# Editing a nanobody against a Flavobacterium KTSC domain

The surface this nanobody covers, on a KTSC domain-containing protein from Flavobacterium, is a patch of strands bordered by a helix and a loop. It mixes aromatic and aliphatic side chains with charged ones.

Target: MKLFEFLKLTEEEQYTATWKKGAYVDLYLKDNIAIELYTINNFYVEIYYERYTTERLYKKTFKQGELLDKYLDRIHLKTNPNI

Starting nanobody: EVQLVESGGGLVQPGGSLTLSCAASGFDFSSYKMAWYRQAPGKKRELVAGVWNGETIDYMDSVKGRFTISRDNAKNSVYLQMNSLRAEDTAVYYCAAGYGPSPFGPYDYWGQGTLVTVSS

In silico complex, binder last:
């Protein structure tokens, strides 16, 4: 699944795609927050949870930041980016 | 048909021990993460411990050093050894199963629960 296909999904479909099709990479725990990192092809999704109840809070989608810097202008100028 | 059946709950004195068991059927057990949750009256259900592929994923802070999760893939079973029990451990304990290695991703299957009461 490419990033532009993922971004066209509904919010619930994005979570489902991340859990079912994403590759779990790492877990980060801080205070009352748990963050799971997934990779989907060439991009990342972080899912934030309440640590003790495991309730879902929100997610973040991103590409690797340092590798992305020289291409950031293309991303900001498009509402539906193509590579 | 997926089934998760908990057992081993009961009444125990503070400082005592119990072993909870969960027998699983109807899915490829080795492909699933397993967890114990608990729910005390008037509280939200909370993750107690999880296990993926024989490795512990997490323990809730209040049970670290007292509780041990383990699994036996040959018996399709997951266990919770509970030592040094306290009154605040009184709850219904649920076995849960979910696909994939992440401890916080969704659990699709849940048991009926087994009651643990810690009372002096």
């Amino acid at each position: 699944m490419k990033l532009f296909e993922f971004l066209k999904l509904t919010e619930e479909e994005q979570y489902t795609a991340t859990w079912k099709k994403g590759a779990y990479v790492d877990l980060y725990l801080k205070d009352n927050i748990a963050i799971e990192l997934y990779t989907i092809n060439n991009f990342y999704v972080e899912i934030y949870y309440e640590r003790y109840t495991t309730e879902r809070l929100y997610k973040k989608t991103f590409k690797q930041g340092e590798l992305l810097d020289k291409y950031l202008d293309r991303i900001h100028l498009k509402t539906n980016p193509n590579i | 048909e997926v089934q998760l059946v908990e057992s081993g709950g009961g009444l125990v004195q503070p400082g005592g021990s119990l072993t909870l068991s969960c027998a699983a059927s109807g899915f490829d057990f080795s492909s699933y993460k397993m967890a114990w949750y608990r729910q005390a009256p008037g509280k939200k259900r909370e993750l107690v411990a999880g296990v993926w592929n024989g490795e512990t994923i997490d323990y809730m802070d209040s049970v670290k050093g007292r509780f041990t999760i383990s699994r036996d893939n040959a018996k399709n079973s997951v266990y919770l050894q509970m030592n040094s029990l306290r009154a605040e451990d009184t709850a219904v304990y649920y076995c849960a199963a979910g696909y994939g290695p992440s401890p916080f991703g969704p659990y699709d299957y849940w048991g009926q629960g087994t009651l643990v009461t810690v009372s002096s």

All structures and binding effects here come from computer modelling rather than measurement. Numbering is sequential along each chain, with no antibody scheme.

At the start, the binder's framework residues Y37, K44, E46, L47 and D61 meet the target loop from R51 to E55, while CDR3 lies across the strands and reaches target W19. Each mutant is compared with its parent, the best design so far.

## S102->G

Q: What does S102->G in CDR3 do?

A: It comes out ahead in the prediction and becomes the parent. Serine rests against target Y24 and hydrogen-bonds to target Y38, whereas glycine only grazes them and E36. Binder P101 gains contact with target W19 and Y38, though binder D61 loses its hydrogen bond to target Y52. Glycine may let CDR3 settle more comfortably.

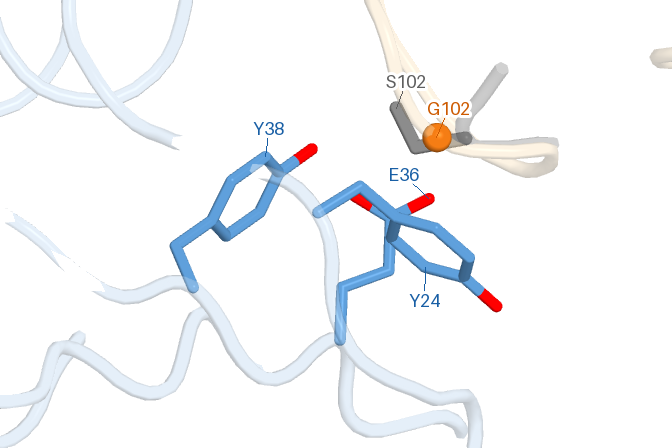
S102->G beside target Y24, E36 and Y38, with the old side chain gray, the new orange and target residues blue. The close-ups each come from a single predicted structure, whose polar contacts are dashed; the text counts only contacts that most of the models share.

## Y99->E and F104->W

Q: How do Y99->E and F104->W fare together in CDR3?

A: The mutant is predicted to bind more tightly, and both edits are kept. Like phenylalanine, W104 lies against target L27, L29, A34, E36, Y49, R51 and T54, with a backbone hydrogen bond to E36. Its ring NH adds a bond to the target R51 backbone. Neither residue at 99 makes steady contact, so tryptophan is the likelier contributor, though the edits are not separated.

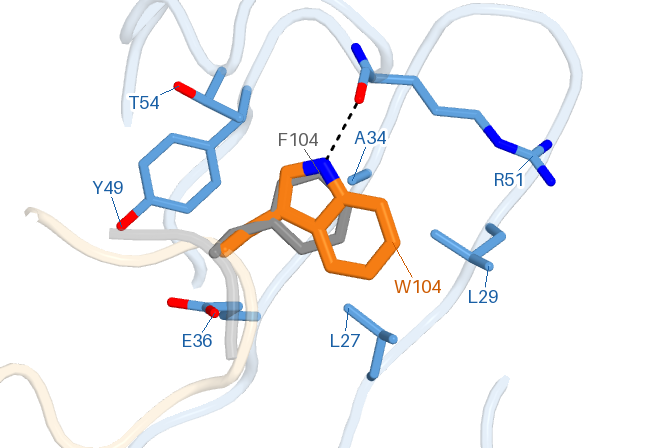
F104->W among target L27, L29, A34, E36, Y49, R51 and T54.

## G102->E

Q: What follows from G102->E?

A: A large predicted loss, so glycine stays. Glutamate presses against target Y24, E36 and Y38, which glycine hardly reaches, and hydrogen-bonds to Y38. Binder E46, W52 and P101 lose contact with target Y52, Y24 and W19, respectively. Bulk and negative charge beside target E36 probably unsettle the fit.

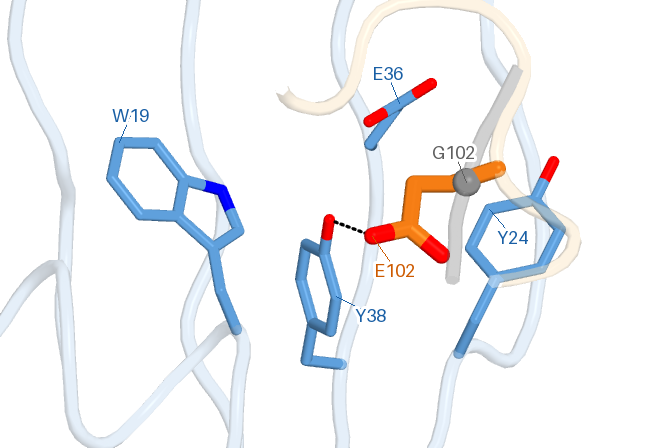
G102->E with target W19, Y24, E36 and Y38.

## P101->L

Q: How does P101->L in CDR3 compare?

A: It comes out behind in the prediction and is dropped. Proline's packing against target W19 and Y38 gives way to a backbone hydrogen bond with W19, and binder G102 gains one to Y38. These bonds apparently do not make up for the ring's fit or stiffness.

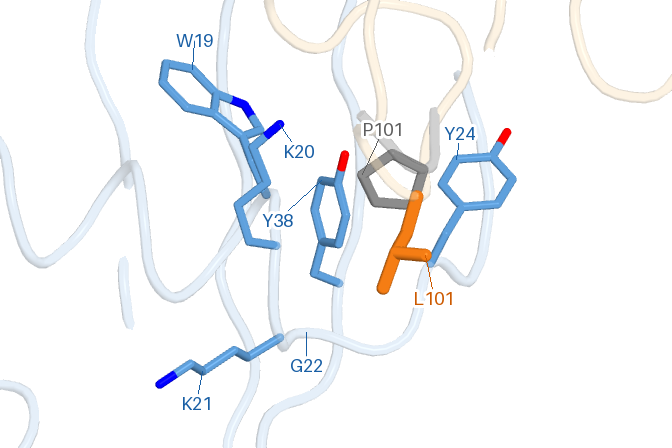
P101->L near target W19, K20, Y24 and Y38.

## W52->N

Q: What happens with W52->N in CDR2?

A: The mutant is predicted to bind much more weakly, and the parent stands. Tryptophan leans on target Y24, while the smaller asparagine finds no steady partner. Binder P103 gains contact with target L27. The large ring may matter for covering Y24 or for supporting the binder's own loops.

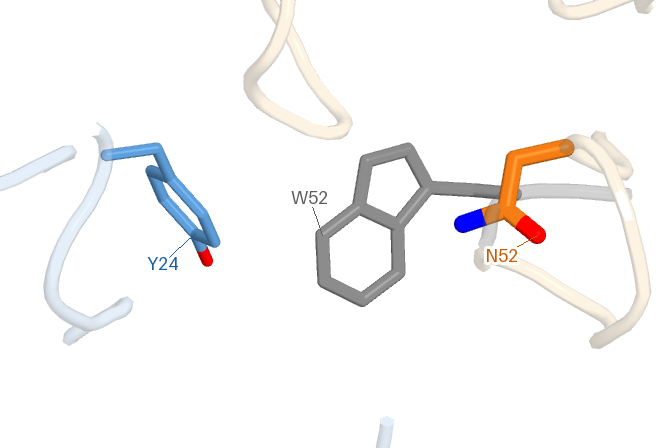
W52->N beside target Y24.

## P103->L and W104->F

Q: What does pairing P103->L with W104->F in CDR3 do?

A: The pair is computed to be unfavorable and is discarded. Position 103 trades contact with target Y24 for a backbone hydrogen bond to target E36. F104 loses target L29 and the bond to the R51 backbone. Elsewhere, binder D61 gains bonds to target R51 and Y52, and binder P101 leaves target W19. Losing tryptophan is a plausible cause, but either edit could contribute.

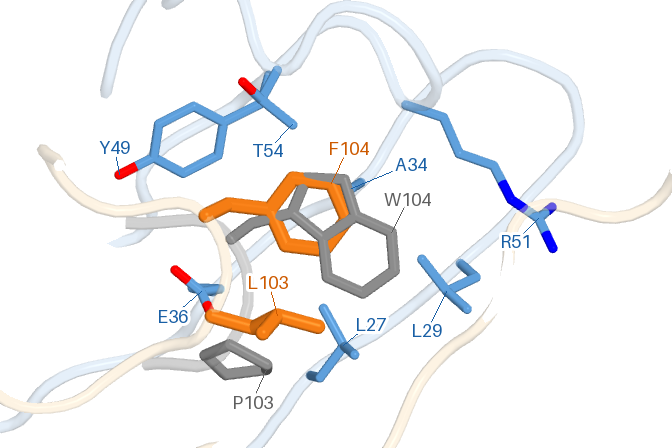
W104->F and P103->L with target residues including L29, E36 and R51.

## G102->F and W104->Q

Q: What about G102->F with W104->Q?

A: This mutant falls far behind in the prediction and is set aside. The model cannot place it reliably, so no new contacts can be described. Phenylalanine may crowd the space around 102, and glutamine may poorly cover tryptophan's largely hydrophobic site.

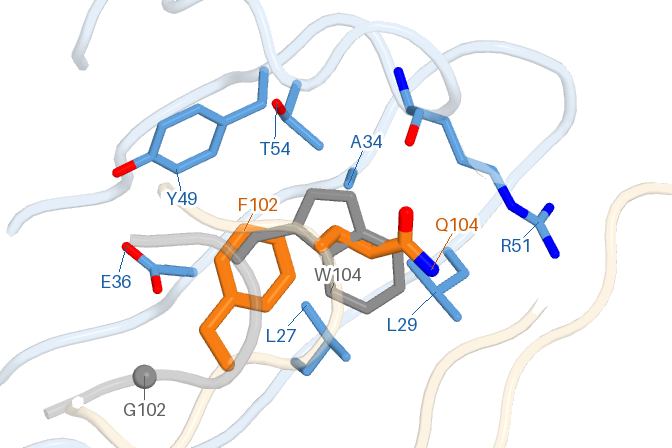
W104->Q and G102->F with target residues including L27, L29 and Y49.

## G54->S and P103->L

Q: How does G54->S in CDR2 fare alongside P103->L?

A: It is a predicted gain, and both edits enter the parent. L103 again exchanges target Y24 for a backbone hydrogen bond to target E36, while binder position 54 has no steady contact before or after. Binder D61 gains a salt bridge to target R51, but binder W52 leaves target Y24, and P101 leaves target W19 and Y38. Neither edit can take sole credit, although the result points toward W104->F as the liability in the earlier pairing.

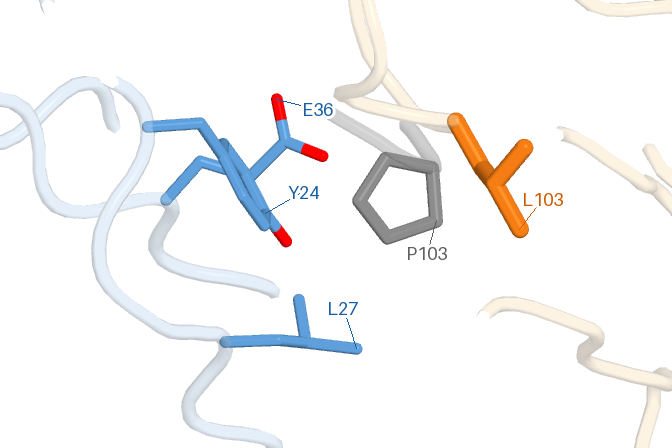
P103->L beside target Y24, L27 and E36.

## D28->T

Q: What is the effect of D28->T in CDR1?

A: Predicted binding is about unchanged, so the parent remains. Neither side chain holds a contact with the target. Binder W104 picks up packing against target R51, with no evident benefit.

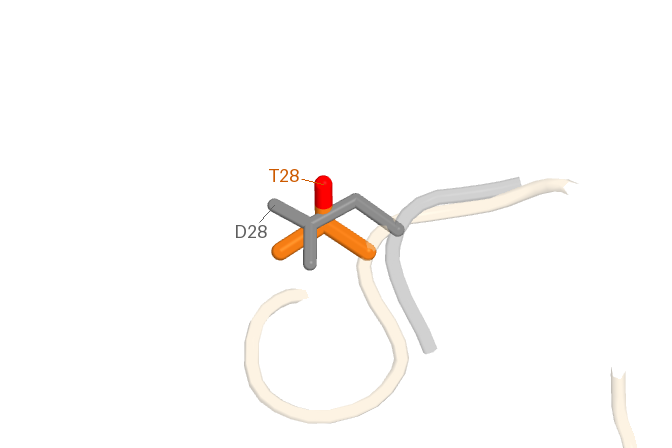
D28->T, with no target residue near enough to draw.

## E99->Y and W104->Y

Q: What comes of E99->Y together with W104->Y?

A: The mutant is predicted to bind more weakly and is not kept. In the current parent, E99 forms a salt bridge with target K20, which tyrosine gives up. Y104, like phenylalanine, lacks the target L29 contact and the bond to the R51 backbone. Contacts along the target loop are also reshuffled. Both edits remove interactions, so the cost may be shared.

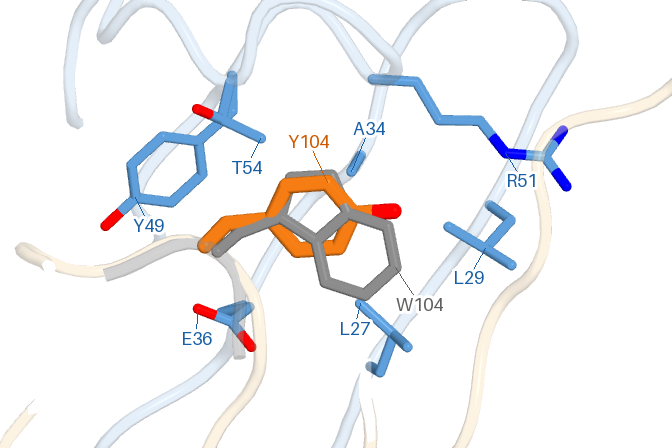
W104->Y among target residues including L29, E36, Y49 and R51.

## E55->G and G105->K

Q: How do the binder edits E55->G in CDR2 and G105->K in CDR3 fare?

A: They bring a predicted loss, and neither is retained. Binder position 55 has no steady contact either way. Lysine lies against target W19, which glycine only brushes. However, the binder loses E99's salt bridge to target K20, W104's backbone bond to target E36 and E46's contact with target Y52.

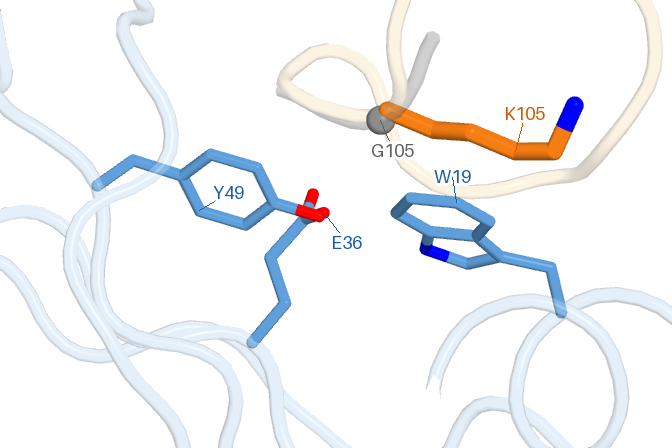
G105->K near target W19, E36 and Y49.

## D58->L

Q: What does D58->L in CDR2 do?

A: It is computed to be unfavorable, so aspartate stays. Aspartate skims target L27 and L29, and leucine skims only L27, building no real hydrophobic contact. So small a difference does not explain the loss.

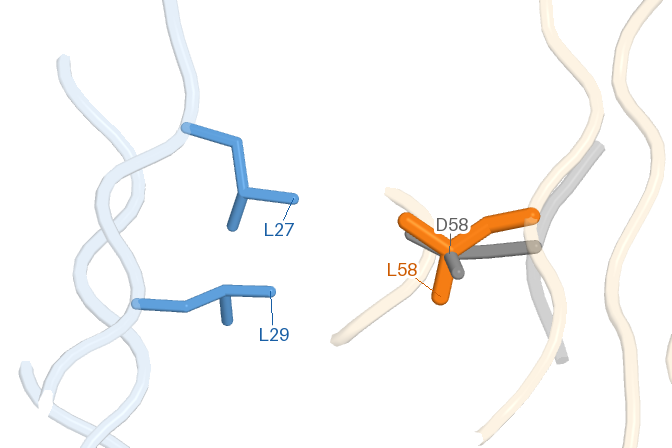
D58->L near target L27 and L29.

## D58->L and G105->K

Q: And if D58->L is combined with G105->K?

A: The prediction is about level with the parent, which is retained. L58 remains at the fringe of target L27 and L29. K105 again meets target W19, and binder E99 again loses target K20. Since D58->L alone is a predicted loss, lysine seems to compensate here.

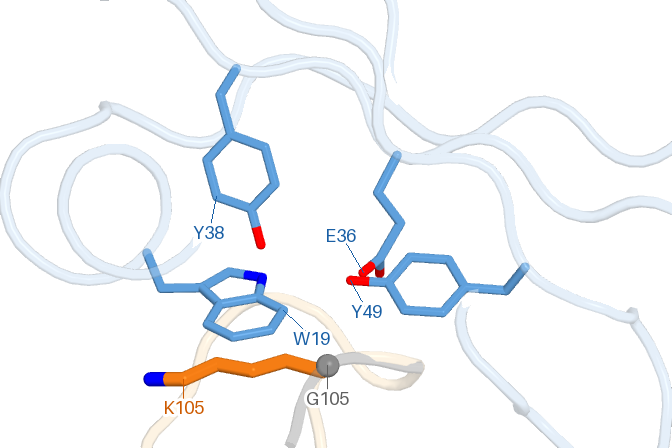
G105->K with target W19, E36, Y38 and Y49.

## N53->I

Q: How does N53->I in CDR2 turn out?

A: It comes out far behind in the prediction and is dropped. Neither residue steadily touches the target, and the one contact lost is between binder E46 and target Y52. That hardly accounts for the size of the effect; asparagine may help shape CDR2.

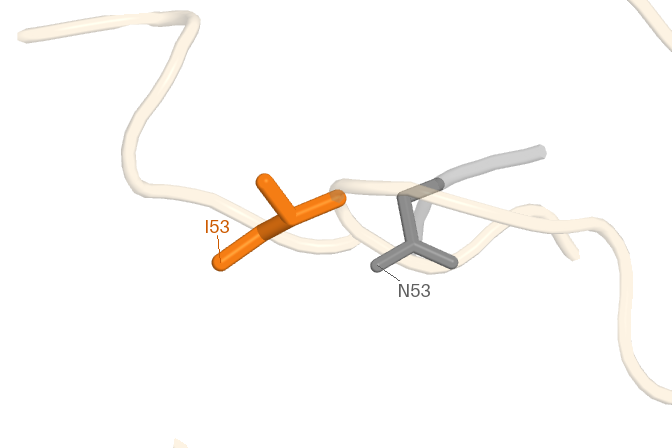
N53->I, with no target residue within drawing range.

## D58->L and L103->F

Q: What happens when D58->L accompanies L103->F?

A: Computed binding stays about the same, and the parent is unchanged. F103 keeps the backbone hydrogen bond to target E36, and L58 has no steady contact. The binder shifts, bringing its M60 against target R51 and Y52 and its P101 against target Y38. Phenylalanine may offset the cost of D58->L through this shift.

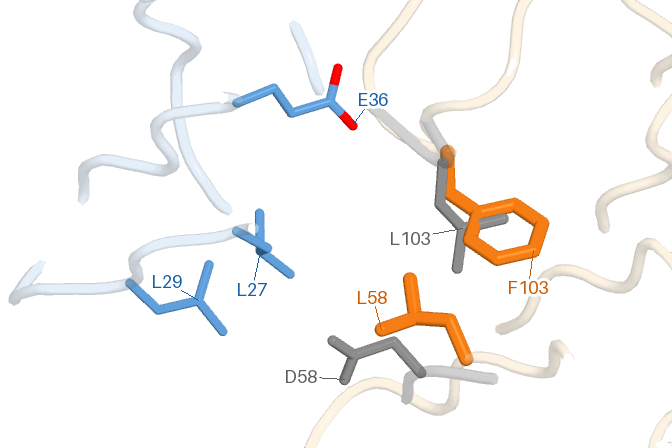
L103->F and D58->L with target L27, L29 and E36.

## E55->G

Q: What does the binder's E55->G do alone?

A: It causes a large predicted loss and is not adopted. The contacts leave this unexplained: neither residue steadily meets the target, and binder M60 and P101 even gain contact with target Y52 and Y38, respectively. Glycine may loosen CDR2. The milder loss alongside G105->K again suggests that lysine compensates.

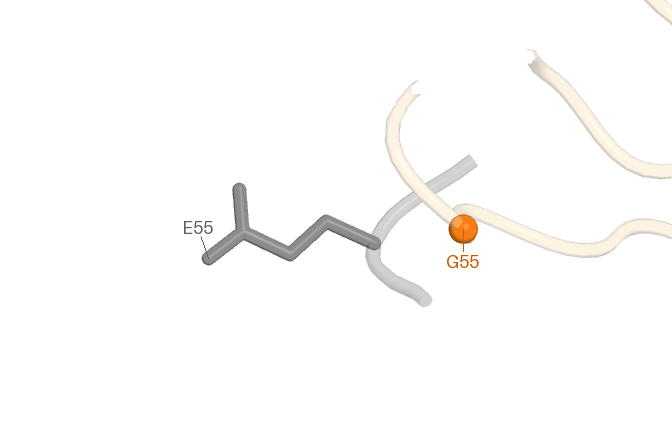
E55->G, with the old binder laid onto the new pose and no target residue close enough to draw.

## The final design and what the target wants

The best design carries G54->S, Y99->E, S102->G, P103->L and F104->W. It is predicted to bind much more tightly than the start, with a confidently modelled interface.

Final nanobody: EVQLVESGGGLVQPGGSLTLSCAASGFDFSSYKMAWYRQAPGKKRELVAGVWNSETIDYMDSVKGRFTISRDNAKNSVYLQMNSLRAEDTAVYYCAAGEGPGLWGPYDYWGQGTLVTVSS

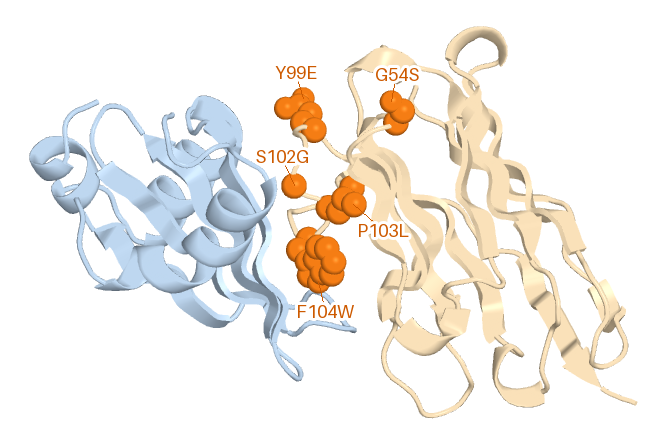
The final complex, with the target pale blue, the binder pale orange and side chains that differ from the start as orange spheres.

The predictions favor tryptophan at binder position 104, covering the patch around target L27, L29, A34 and Y49 while donating a hydrogen bond to the R51 backbone. Around it they favor glycine at 102, proline at 101, and backbone bonds from 103 and 104 to target E36. Binder E99 pairs with target K20, and P106 rests on target W19. Framework Y37, K44, E46, L47 and D61, all unedited, hold the target loop through packing, hydrogen bonds and salt bridges.

The predictions argue against bulky or acidic residues at 102, and every mutant replacing W104 falls behind, though always with a second edit. They also favor keeping the binder's W52, N53, E55 and D58, since CDR2 residues can be costly to replace even where they scarcely meet the target.